Biochemist: The target is ribosomal RNA large subunit methyltransferase H from Alphaproteobacteria.

Target sequence: MQLGIIAVGQMRGAGEMPLVEEFHQRIEASGRQLGISGLSIIELREKRALTGGDKKRSENALIADALARRSGPLIVLDETGTSLTSRAFADKLQGWIERGDSDVTFVIGGADGLDDAIRARADLVLSFGPMTWPHMLARVLLCEQLWRAISILTRHPYHRD

Starting minibinder sequence: GLEIEEDDEDLVADFTPAERALFEEFLRVGDEAPDFDESDELEALALRIIKSPSFAQKAQKFMHAKMRKGNFRMGYLLVYFAWVWDNYVAEQ

This is the structural model for those sequences.
Amino acid sequence: MQLGIIAVGQMRGAGEMPLVEEFHQRIEASGRQLGISGLSIIELREKRALTGGDKKRSENALIADALARRSGPLIVLDETGTSLTSRAFADKLQGWIERGDSDVTFVIGGADGLDDAIRARADLVLSFGPMTWPHMLARVLLCEQLWRAISILTRHPYHRD
Amino acid sequence: GLEIEEDDEDLVADFTPAERALFEEFLRVGDEAPDFDESDELEALALRIIKSPSFAQKAQKFMHAKMRKGNFRMGYLLVYFAWVWDNYVAEQ
């Protein structure tokens, strides 16, 4: 099973990047025990100098195109979504592994958010509490939550019961 | 380290004195903890901050700003804080 994160914006040189790299490495090292072949982080960037609605439409078109190459569960991060405990999230991941899903894909929109059409396609709309997190920070939090879910399923001491 | 530095005063300008005192204690306990997940004291302080959403947002912004300036330990503390917050909300 391949994990994927489709995210708008480049993290190169960002202060968040070292934490993403740390959790990414832990996911790949321990995920193999669960049949997780890896984690791909797919950064999408509109290269044209677009603004407003044109930028949002272009970013969402890039997301839709990237999703066309993936099958299986689609999880969208949005403040209107469901909050899950770490154990509930681990249970979701375990369920996807047990079904034999080939891809599990997470989407993080840009600063202007996601179109309703992308949210409507989601098998799960996930929230990290009642706040809007900056989108670069949301990527760190998602990577940590994925690592924590794997640590629960592999009984790694990172997570304490 | 985990502290409010002289260059950070703009980041805490809108903290009340009580908020600042509690946040300073949270940072101090975090700095002394060898493992955030094993500290009942750190968790208790995080939960006290989280009970005020406006204060929790100010705390998040401070830690995120410090993380972006290269304080990676502050980044790990922020991730811990976000985890405590998310699970608290999920359990409500």

All structures and binding effects here come from computation rather than measurement. How does the binder mutation W83→N fare?

Structural biologist: It is predicted to be advantageous and is carried forward. In helix 5, tryptophan hydrogen-bonds to target S86 and rests against target R148. Asparagine keeps both contacts and adds a hydrogen bond to target Q145, although binder D35 loses its salt bridge to target R160. A compact amide seems to suit these polar surroundings.

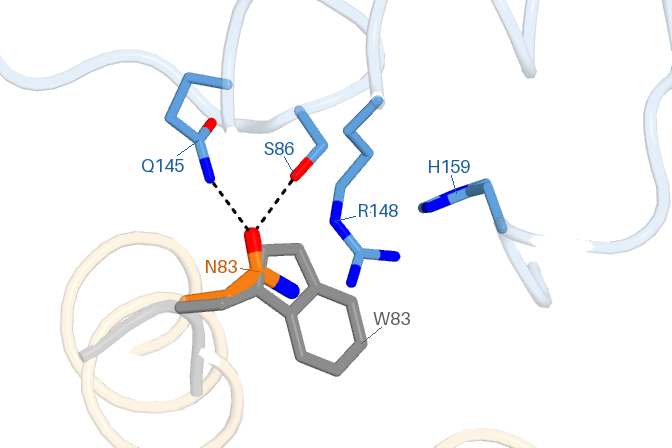
W83→N, with the old side chain in gray, the new one in orange, and target S86, Q145, R148 and H159 in blue. The close-ups each come from a single predicted structure, whose polar contacts are dashed; the text goes by what most predictions agree on, which may be fewer bonds.

Biochemist: What about A90→M, farther along that helix?

Structural biologist: It is inferior by the score to the best design so far, so alanine stays. Both side chains touch target S83, L84 and T85, so the extra bulk finds no new partner. Among other changes, binder N83 trades its contacts with target S86 and R148 for a hydrogen bond to E144. Methionine may disturb how the helix sits.

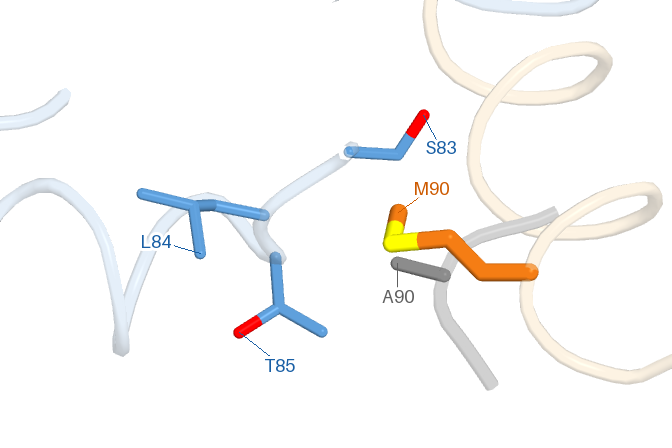
A90→M beside target S83, L84 and T85.

Biochemist: What does Y76→M do?

Structural biologist: This variant is superior by the score and becomes the best design so far. The helix 5 tyrosine hydrogen-bonds to target E22 and lies against E22 and F23. Methionine gives up that bond and contacts target L19 and F23. Binder F72 now reaches target E22, while binder M67 loses target V140. A flexible, nonpolar side chain plausibly fits the hydrophobic L19 and F23 patch better.

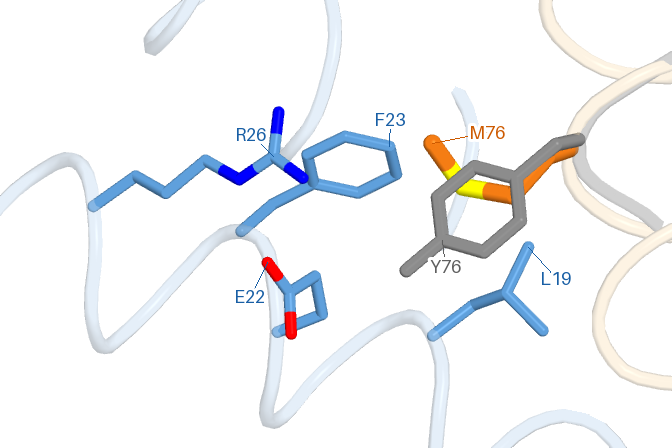
Y76→M with target L19, E22, F23 and R26.

Biochemist: With N83 and M76 in place, how does N83→R compare?

Structural biologist: It is predicted to be severely damaging, and asparagine stays. Arginine forms a salt bridge with target E144 but forfeits the hydrogen bonds to target S86 and Q145. It also brings its positive charge close to target R148, and binder D37 and N87 lose contacts. Repulsion and lost hydrogen bonds probably outweigh the new ion pair.

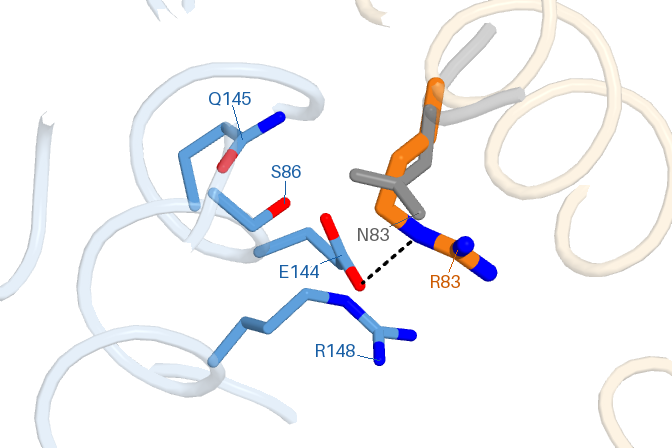
N83→R among target S86, E144, Q145 and R148.

Biochemist: And Q60→N, in helix 4?

Structural biologist: That variant is far inferior by the score and is dropped. Glutamine lies against target W133, and asparagine, one carbon shorter, touches both M131 and W133. Elsewhere, binder D37 loses its hydrogen bond to the target R160 backbone, and binder N87 and V89 lose contact with target T85 and G129, respectively. The local contacts don't explain so large a decline.

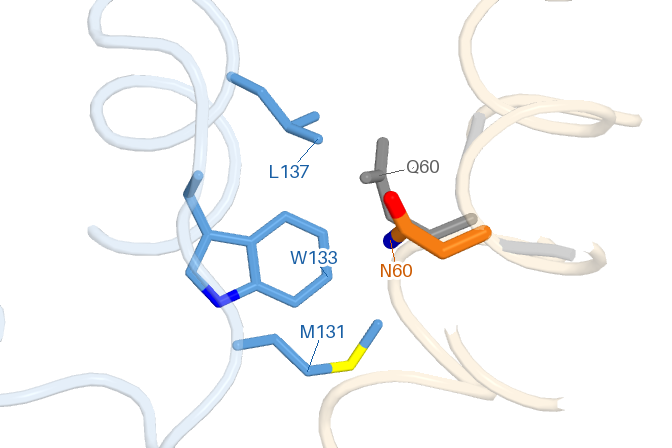
Q60→N near target M131, W133 and L137.

Biochemist: What happens with N83→W?

Structural biologist: Restoring tryptophan is predicted to be highly damaging, so N83 remains. Asparagine hydrogen-bonds to target S86 and Q145, whereas this variant cannot be placed reliably on the target, leaving no new contacts to interpret. It differs from the starting design only by M76, which suggests that a residue's effect depends on its context.

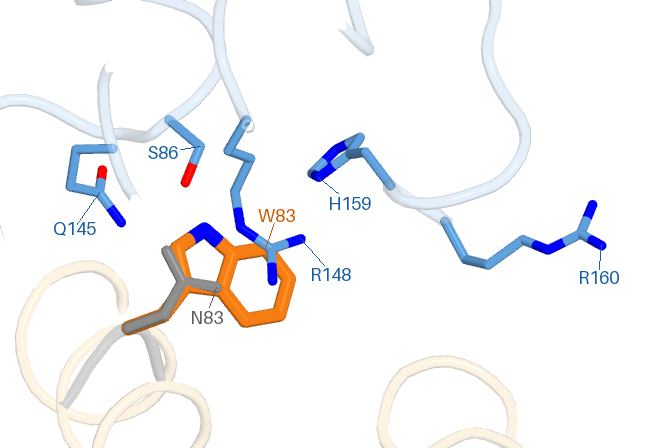
N83→W, with the variant laid onto the earlier design's pose, beside target S86, Q145, R148, H159 and R160.

Biochemist: How about the neighboring mutation A82→L?

Structural biologist: It is greatly inferior by the score and is not kept. This helix 5 alanine nestles against target W133 and L141, and with leucine there is no trustworthy model of the complex. The likely reason is space: even a hydrophobic site may have room for little more than a methyl group.

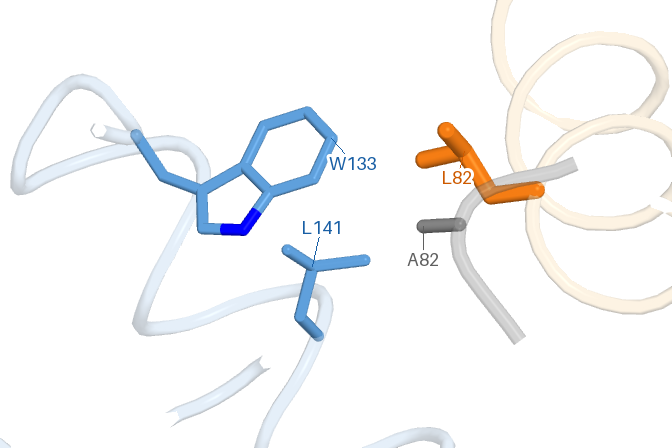
A82→L next to target W133 and L141.

Biochemist: What comes of D37→S, in a binder loop?

Structural biologist: It is predicted to be tolerated, with no real gain, so aspartate stays. Aspartate makes a salt bridge with target R148 and a hydrogen bond to the R160 backbone. Serine bonds instead to the backbone of target Y158 and still touches R160, while binder D35 gains a salt bridge with that arginine. The new interactions may offset the lost ones.

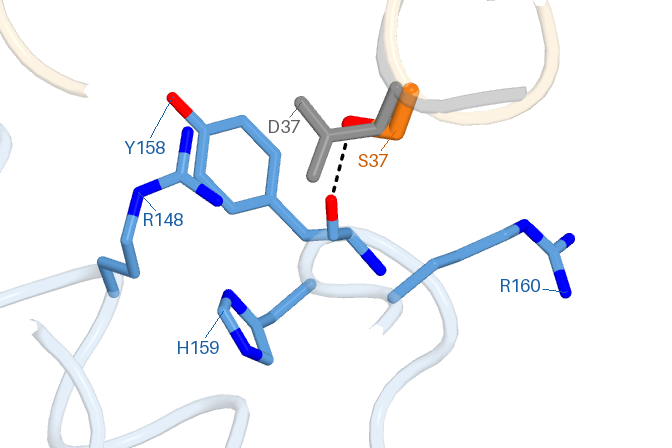
D37→S with target R148, Y158, H159 and R160.

Biochemist: How does R68→K turn out?

Structural biologist: It is predicted to be very damaging, and arginine is retained. From helix 4, arginine leans on target E16 and forms a salt bridge with it. Lysine has the same charge but makes no lasting target contact, and the binder shifts its position. A chemically conservative swap can thus change the whole modelled arrangement, though why it does so here is unclear.

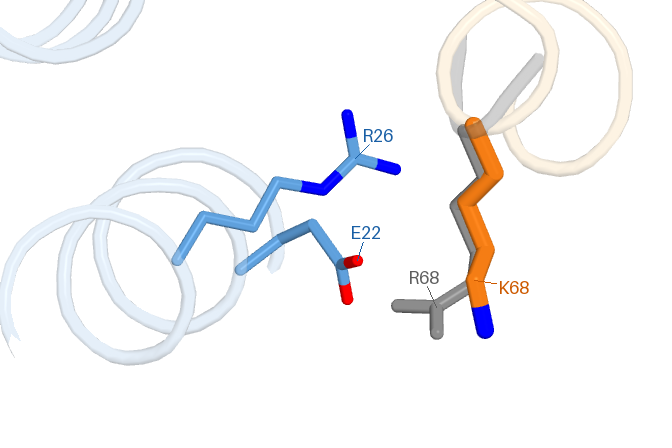
R68→K, with the old binder laid onto the new pose, near target E22 and R26.

Biochemist: And M67→I, next to it?

Structural biologist: It is about level by the score, so methionine stays. Both residues contact target E16 and L19, but the shorter, branched isoleucine misses L137. Binder L78 picks up target W133, while binder R68 loses its packing against target E16. Either nonpolar side chain appears to cover this spot adequately.

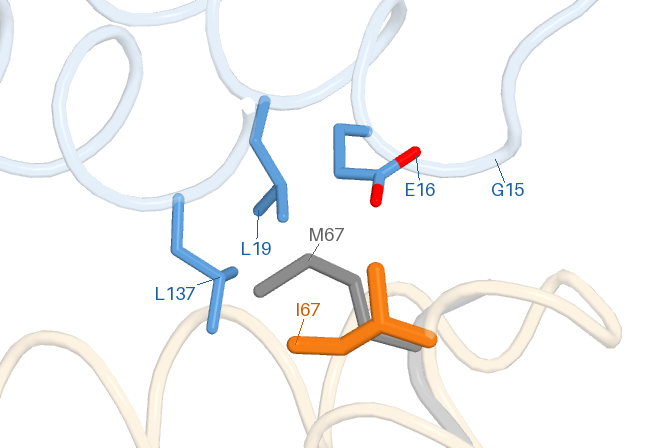
M67→I alongside target G15, E16, L19 and L137.

Biochemist: What is the effect of E38→L?

Structural biologist: This loop mutation is predicted to be tolerated, and the best design so far is unchanged. Glutamate both lies against target R160 and pairs with its charge, while leucine keeps only the packing. That salt bridge seems to add little, perhaps because water competes for the charged groups.

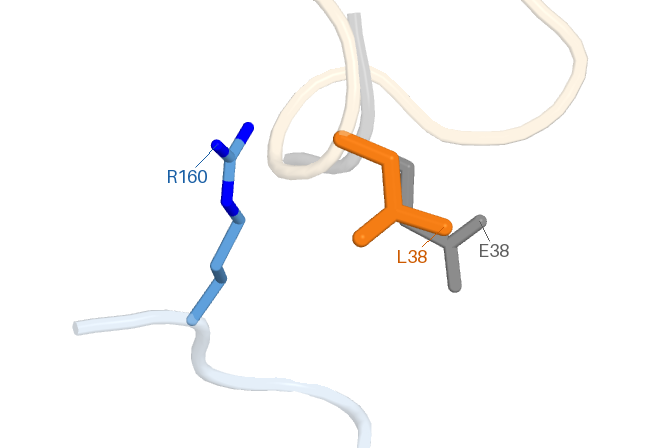
E38→L beside target R160.

Biochemist: How does Q57→L compare?

Structural biologist: It is neither superior nor inferior by the score, and glutamine stays. Either residue at this helix 4 position touches target M131, and with leucine, binder V79 also reaches target L141. Making the contact with M131 more hydrophobic brings no evident benefit.

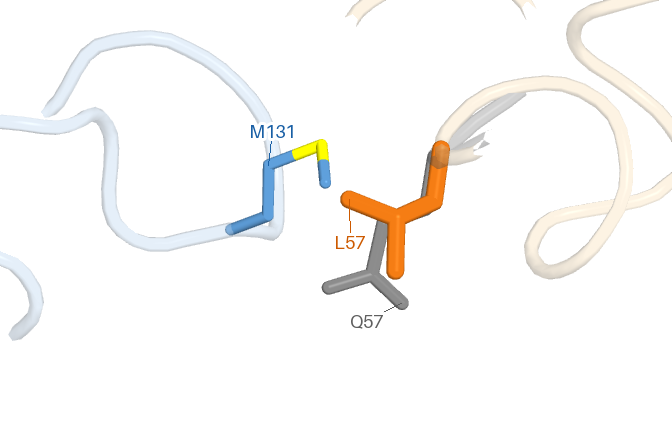
Q57→L next to target M131.

Biochemist: What about N87→D?

Structural biologist: It is predicted to be damaging and is set aside. In helix 5, asparagine rests on target T85 and hydrogen-bonds to both the backbone and side chain of target S86. Aspartate holds no persistent contact. Binder N83 also exchanges target S86 and R148 for E144, and binder D37 loses its bond to the target R160 backbone. Aspartate has a similar shape but adds a charge and lacks the amide's hydrogen-bond donor, which probably unsettles this network.

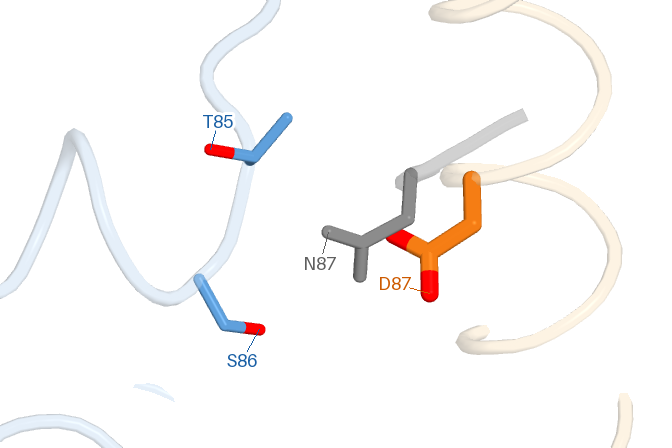
N87→D with target T85 and S86.

Biochemist: What does R68→T do?

Structural biologist: It is predicted to be tolerated, leaving the best design so far as it is. Threonine gives up arginine's salt bridge with target E16 but sits against G15 and E16. The salt bridge therefore looks dispensable, and its loss alone cannot explain the lysine result. Keeping some contact with this part of the target may matter more than charge.

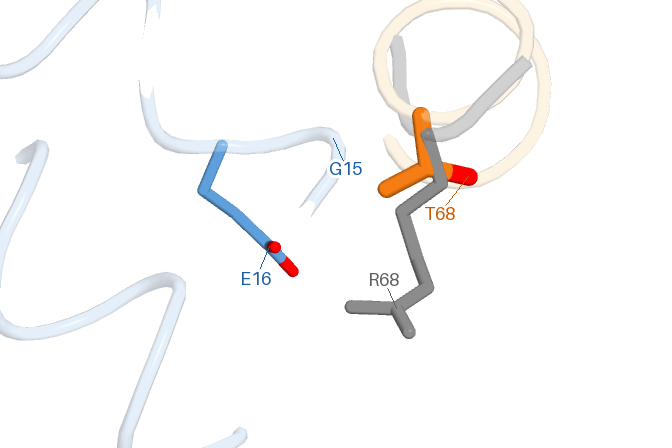
R68→T near target G15 and E16.

Biochemist: And D86→M?

Structural biologist: It is superior by the score and is carried forward. The helix 5 aspartate touches target F128 and hydrogen-bonds to the G129 backbone. Methionine loses that bond but keeps F128 and extends to target L141 and Q145. Binder Q60 gains a hydrogen bond to the target T132 backbone, while binder W85 and V89 lose target P130 and G129, respectively. Replacing a charge with nonpolar packing probably suits this partly hydrophobic site.

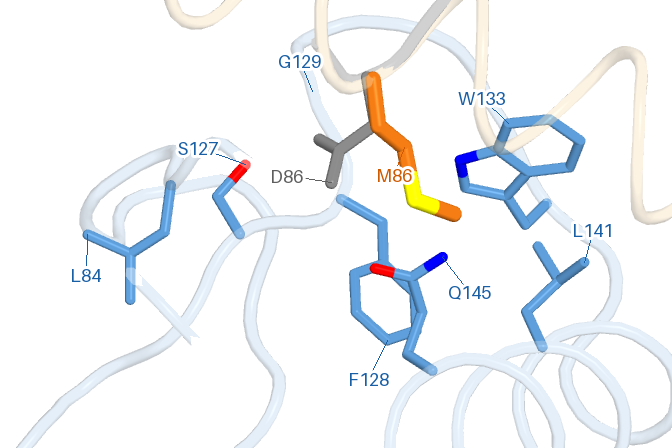
D86→M among target L84, S127, F128, G129, W133, L141 and Q145.

Biochemist: Which design is best overall?

Structural biologist: The one combining W83→N, Y76→M and D86→M. It is far superior to the start by the score, and its interface is predicted with confidence.

Its sequence is: GLEIEEDDEDLVADFTPAERALFEEFLRVGDEAPDFDESDELEALALRIIKSPSFAQKAQKFMHAKMRKGNFRMGMLLVYFANVWMNYVAEQ

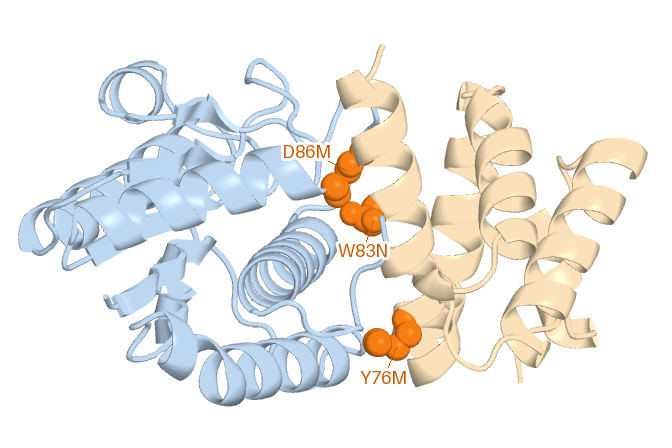
The whole final complex, with the target in pale blue, the binder in pale orange, and the side chains from W83→N, Y76→M and D86→M as orange spheres.

Biochemist: So what does this target want from a binder?

Structural biologist: The predictions favor a largely nonpolar face on helices 4 and 5, with well-placed polar groups. Binder M67, F72, M76 and V79 cover the region around target L19 and F23. Binder L78, A82, W85 and M86 meet the surface formed by target F128, M131, W133, L137 and L141. Methionine is favored over the starting residues at binder positions 76 and 86, and small alanine at 82.

They also favor neutral amides: binder N83 and N87 for hydrogen bonds around target S86, and the longer glutamine at binder position 60, against target W133. Binder H64 hydrogen-bonds to target E16, though no variant tests it. Binder positions 37, 38, 57 and 67 each accept the one alternative tried, and 68 accepts threonine.

In the binder, the predictions argue against tryptophan or arginine at 83, extra bulk at 82 or 90, aspartate at 87, asparagine at 60 and lysine at 68.